The target is an AraC family transcriptional regulator from Bacillaceae.

Target sequence: MKLLIQEAANKSLPALKLVGFRVLCRSGEEYVEEIPKAVDQLFVQKSEIPHVVTSNGYYGVFMVDACHPDVDGYWVCMEVGEFGELPEGMEELTIPEQTYATITYQGPHTYIMKAYRELHDWISKKGCERLLNTWHLEKYSAFPSSDKHLDVELYDTIRRGVIDGK

Starting nanobody, numbered sequentially along the chain: QVQLQESGGGLVQAGGSLRLSCAASGTISNFYRSGWYRQAPGKERELVASINSRGKTYYADSVKGRFTISRDNAKNTVYLQMNSLKPEDTAVYYCAVRESFEFRFSDENAYWGQGTQVTVSS

All structures and binding outcomes here were computed, and none was measured.

The first candidate, S50F/R104Y, ranked far lower than the starting design and was dropped. Binder S50 had hydrogen-bonded to the backbone of target C67, while R104 in CDR3 had lain against target F62 and Y116 and formed a salt bridge with E138. The mutant could not be placed reliably, so either change may have been responsible.

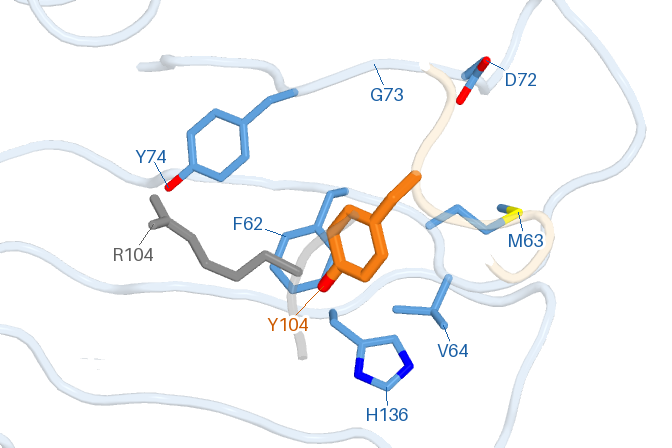
R104Y overlaid on the earlier pose near target F62, V64 and Y74, with the old side chain gray, the new one orange and target residues blue. The close-ups each come from a single predicted structure, whose polar contacts are dashed; the text goes by what most predictions agree on, which may be fewer bonds.

R54V/R104K was predicted to bind more tightly and became the best design so far. Valine in CDR2 gave up a salt bridge to target E129. Lysine kept the bridge to target E138 but now rested against I35 and Y74. The pose shifted, and binder F101 gained target Y31, G73 and Y74. This aromatic packing may have outweighed the lost charge pair.

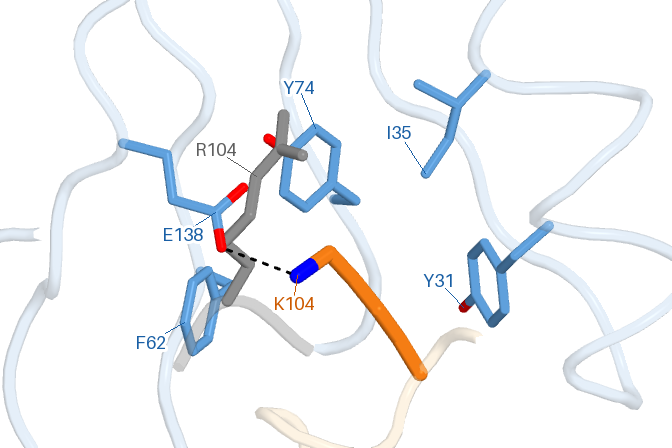
R104K near target I35, Y74 and E138, with the old binder overlaid on the new pose.

R33D/E102R was predicted to be highly damaging. Binder R33 in CDR1 had paired with target D72 and hydrogen-bonded to the A66 backbone, while binder E102 had paired with target R130. Reversing both charges probably turned attraction into repulsion, though no dependable model of the complex emerged.

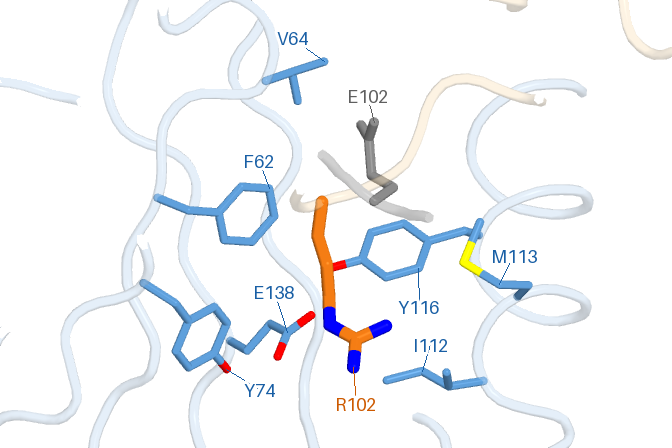
E102R beside target F62, V64, M113 and Y116.

R33L/E102K also ranked far lower, again without a reliable pose. Leucine cannot replace arginine's polar bonds to target A66 and D72, and lysine put a positive charge where target R130 had met a negative one. Neither this pair nor the previous one showed which position mattered more.

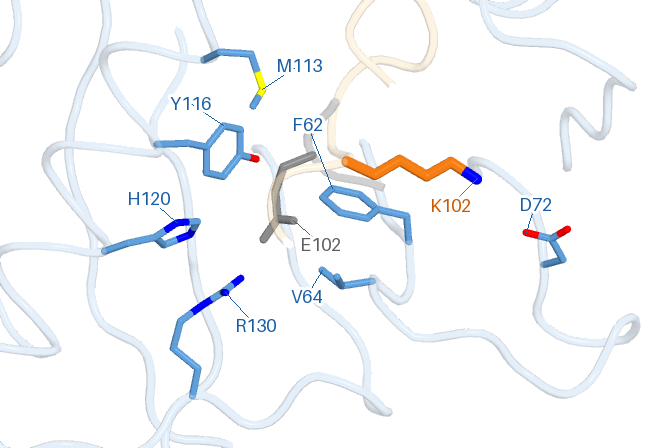
E102K beside target V64, Y116 and R130.

S100L/F105Y was predicted to strengthen binding, and both mutations were kept. Serine had only grazed target V64, whereas the larger, nonpolar leucine settled against V64 and D65. At binder position 105, tyrosine kept target V32 and exchanged Y31, I35 and H109 for I112. Fuller coverage of the V64 loop is a plausible explanation, but the mutations were not tested separately.

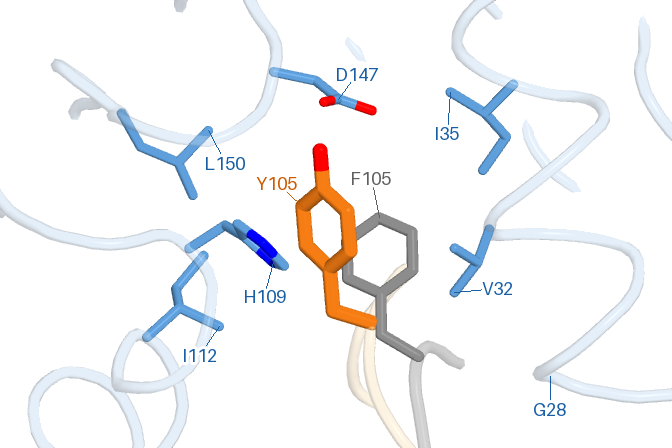
F105Y among target V32, I35, H109 and I112.

With F101L/F103I, the nanobody was predicted to bind much more weakly. Binder F101 had nestled among target Y31, F62, V64 and Y74, with a backbone hydrogen bond to V64. In the shifted pose, leucine merely brushed target M113, and binder residue 103 moved from M113 to Y116. A flat ring may suit that aromatic cluster better than a branched chain.

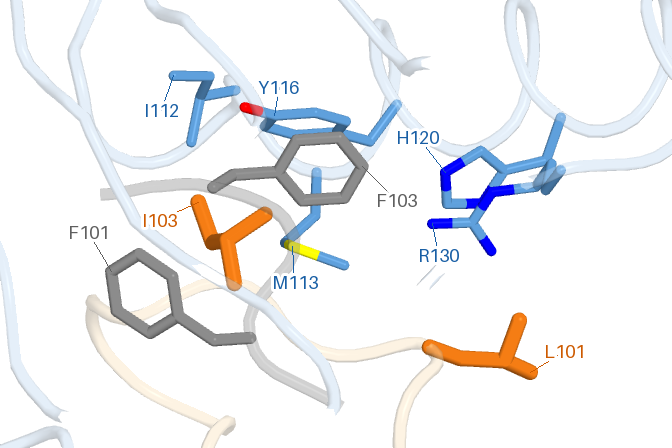
F101L/F103I near target M113 and Y116, with the old binder overlaid on the new pose.

R98W/F101G was predicted to be strongly deleterious. Tryptophan lost the salt bridge from binder R98 to target D72 and found no lasting partner. Glycine left no side chain for the aromatic cluster, and its backbone bonded to target R130 instead. The nanobody shifted, and its L100 lost target V64 and D65.

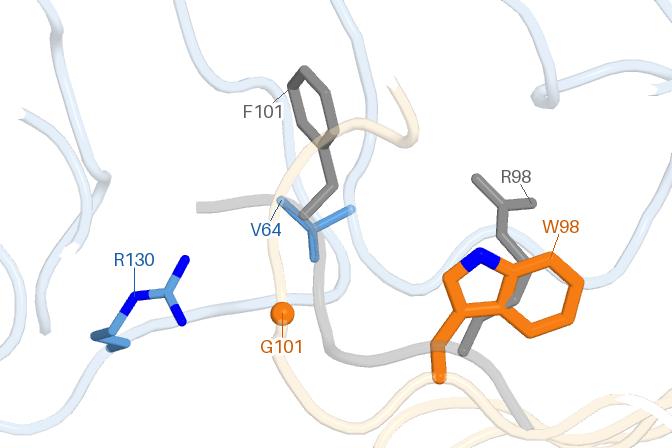
R98W/F101G near target V64 and R130, with the old binder overlaid on the new pose.

V54R/F103Y ranked far below the best design so far. The restored arginine only skimmed target D65, E129 and R130. Tyrosine reached beyond target M113 to I112, Y116 and E138, but binder R98 lost its bridge to D72 and L100 lost V64. Accommodating the tyrosine may have cost more elsewhere than it gained locally.

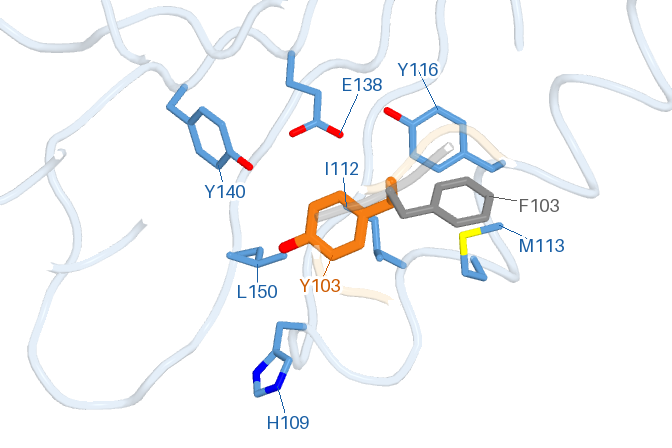
F103Y among target I112, M113, Y116 and E138.

Y58N/F101Y was predicted to weaken binding greatly, and its placement was uncertain. Asparagine removed the binder ring that had covered target C67, H68 and P69, while tyrosine added a hydroxyl to the ring lodged among target Y31, F62 and Y74. Either change could have been costly.

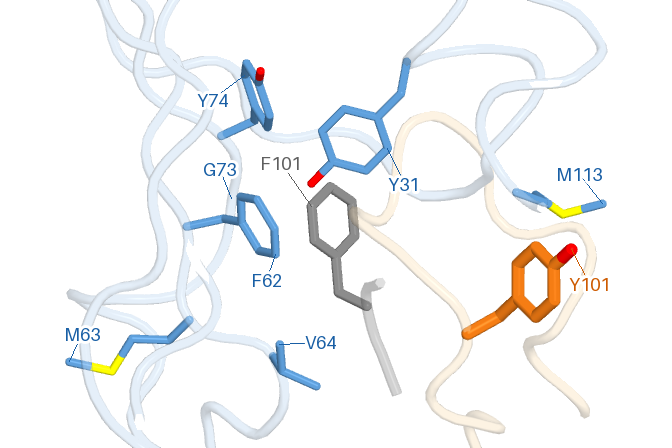
F101Y overlaid on the earlier pose near target Y31, F62 and Y74.

V54R/F103G ranked higher and was carried forward. Binder R54 regained its salt bridge to target E129. Glycine made little contact itself, but its neighbors gained some: E102 met target M113, the K104 backbone bonded to target E138, and Y105 bonded to the backbone of target D147. Since V54R/F103Y had the same parent, the gap between the two came from position 103. Glycine's small size and flexibility probably let CDR3 settle better.

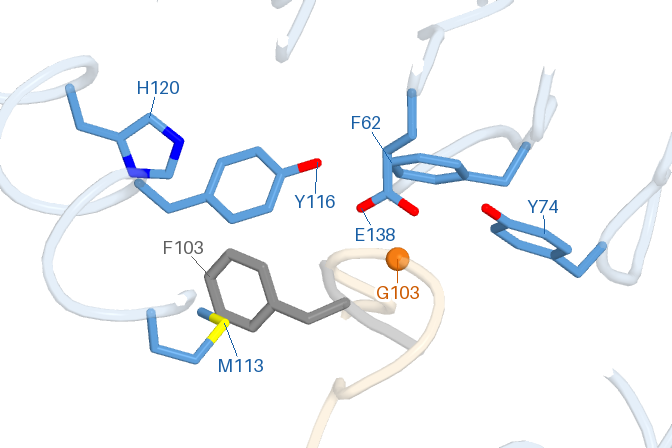
F103G near target F62, Y74, M113 and E138.

For N52L/G103R, the prediction was much weaker binding, with no trustworthy pose. Binder N52 had hydrogen-bonded to the backbone of target D65, which a leucine side chain cannot do. Arginine also returned bulk to position 103, possibly disturbing the new CDR3 arrangement.

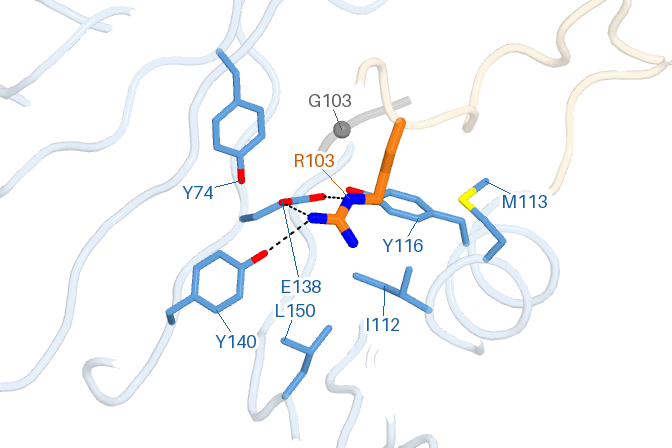
G103R among target M113, Y116, E138 and Y140.

S50I/Y58W was predicted to be roughly neutral and was not kept. Isoleucine traded a hydrogen bond to the target C67 backbone for packing against that residue. Tryptophan covered target C67, H68 and P69 and hydrogen-bonded to H68. Gains and losses may have balanced along this loop.

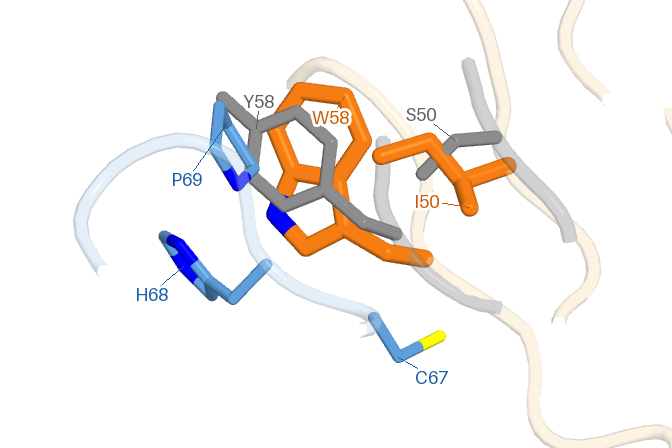
S50I/Y58W beside target C67, H68 and P69.

R98H/Y105H was predicted to be very damaging. Binder H98, shorter than arginine and mostly uncharged, lost the salt bridge to target D72. Binder Y105 had touched target V32, H109, I112 and L150 and hydrogen-bonded to D147, whereas histidine turned toward M113, Y116 and E138. Binder K104 and E108 also lost backbone hydrogen bonds, suggesting a wider disturbance of CDR3.

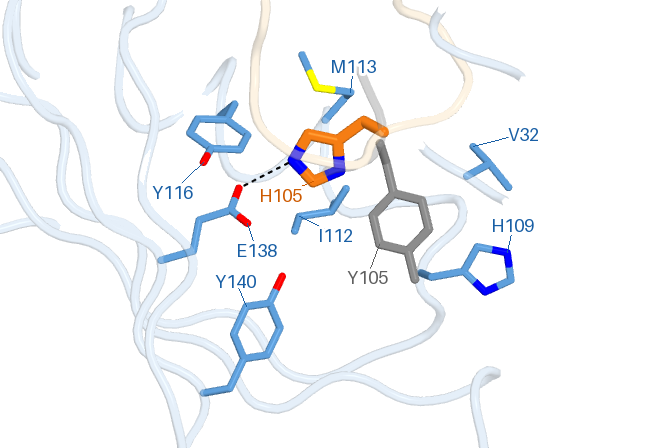
Y105H among target I112, M113, Y116 and E138.

Y58S/G103Y ranked much lower and could not be positioned with confidence. Serine removed the binder ring lying over target H68 and P69, and tyrosine replaced the flexible glycine. The result fit the earlier substitutions at both positions without separating their effects.

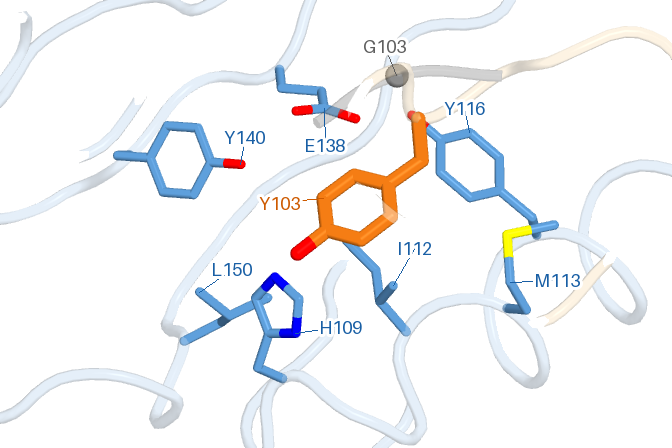
G103Y among target I112, M113, Y116 and E138.

F101W/Y105F was predicted to weaken binding sharply. Tryptophan made only glancing contact with target V64 and R130, perhaps being too large for the site phenylalanine had filled. Binder F105, lacking the hydroxyl available for bonding to target D147, held no consistent contact. Keeping both residues aromatic was not enough.

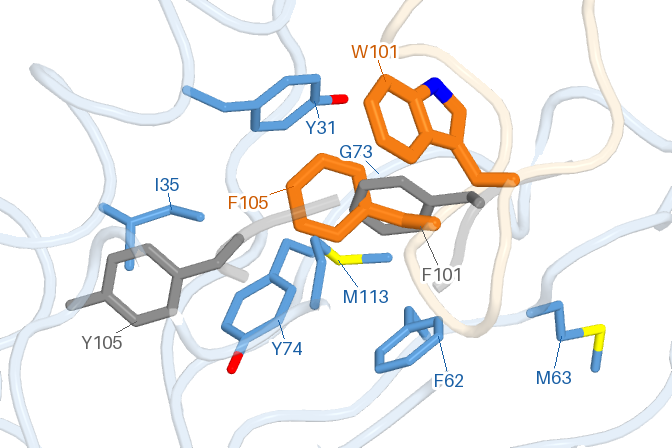
F101W/Y105F near target Y31, F62 and Y74, with the old binder overlaid on the new pose.

E108K was predicted to be beneficial and joined the best design so far. Lysine kept the backbone hydrogen bond to target G28 and added contact with Y31. Binder F101 gained target G73, and Y105 gained packing against target Y140 and D147 while losing its bond to the D147 backbone. This single mutation earned the credit, possibly because lysine's long hydrocarbon stem suits the Y31 ring.

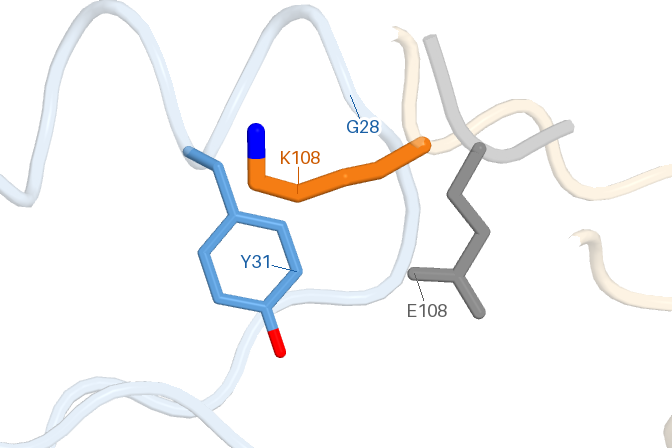
E108K beside target G28 and Y31.

Y32G/F101Y ranked lower. Binder Y32 had no stable target contact, and glycine only brushed target D65. Binder Y101 kept target F62, Y74 and the backbone bond to V64 but lost Y31 and G73. The hydroxyl may fit poorly there, although glycine could also have loosened CDR1.

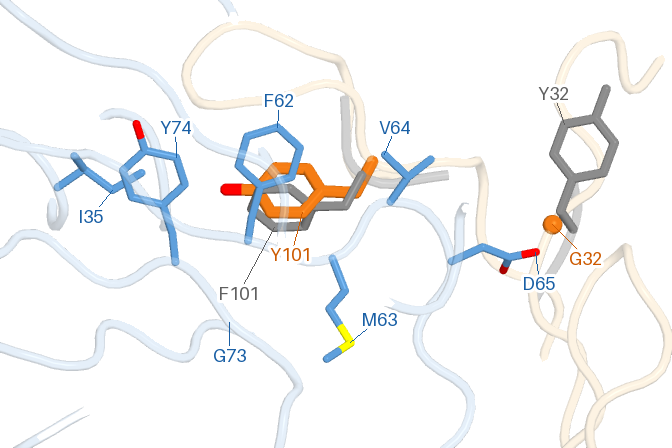
Y32G/F101Y near target F62, V64, D65 and Y74.

L100E/E102R was predicted to bind far more weakly. Binder E100 still touched target V64 and took over the salt bridge to R130, while R102 lay against target M113. Moving the bridge apparently did not compensate for the other changes, which included lost packing on target D65 and R26.

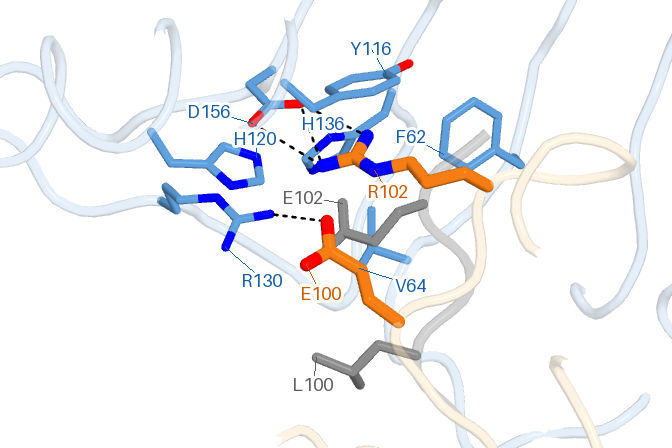
L100E/E102R near target V64, Y116 and R130.

The best design overall carried S100L/F103G/R104K/F105Y/E108K, with position 54 back at its original arginine. It ranked far higher than the start, and its interface was predicted with confidence.

Final sequence: QVQLQESGGGLVQAGGSLRLSCAASGTISNFYRSGWYRQAPGKERELVASINSRGKTYYADSVKGRFTISRDNAKNTVYLQMNSLKPEDTAVYYCAVRELFEGKYSDKNAYWGQGTQVTVSS

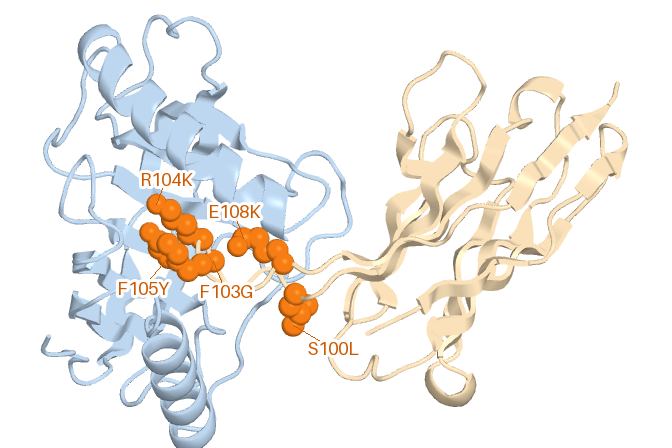
The final complex, with the target pale blue, the binder pale orange and side chains that differ from the start as orange spheres.

The predictions favor a binder that grips the target loop from V64 to D72 while filling the neighboring aromatic cluster. Binder F101 does both, bonding to the V64 backbone and sitting among target Y31, F62 and Y74. Along the loop, the favored binder residues are a nonpolar L100, hydrogen-bonding N52 and S53 facing target D65, and an aromatic at 58 over target C67 to P69. Binder R33 and R98 complement target D72, R54 pairs with target E129, and E102 pairs with target R130.

Further along CDR3, the predictions favor glycine at 103, lysine at 104 against target I35 and Y74, tyrosine at 105 reaching target D147, and lysine at 108 beside target Y31. They disfavored candidates that replaced F101, made 102 positive, removed arginine from 33 or 98, shrank binder residue 58 or returned bulk to 103. Those warnings all came from paired mutations, so the ones that recurred, especially at 101 and 102, deserve the most weight.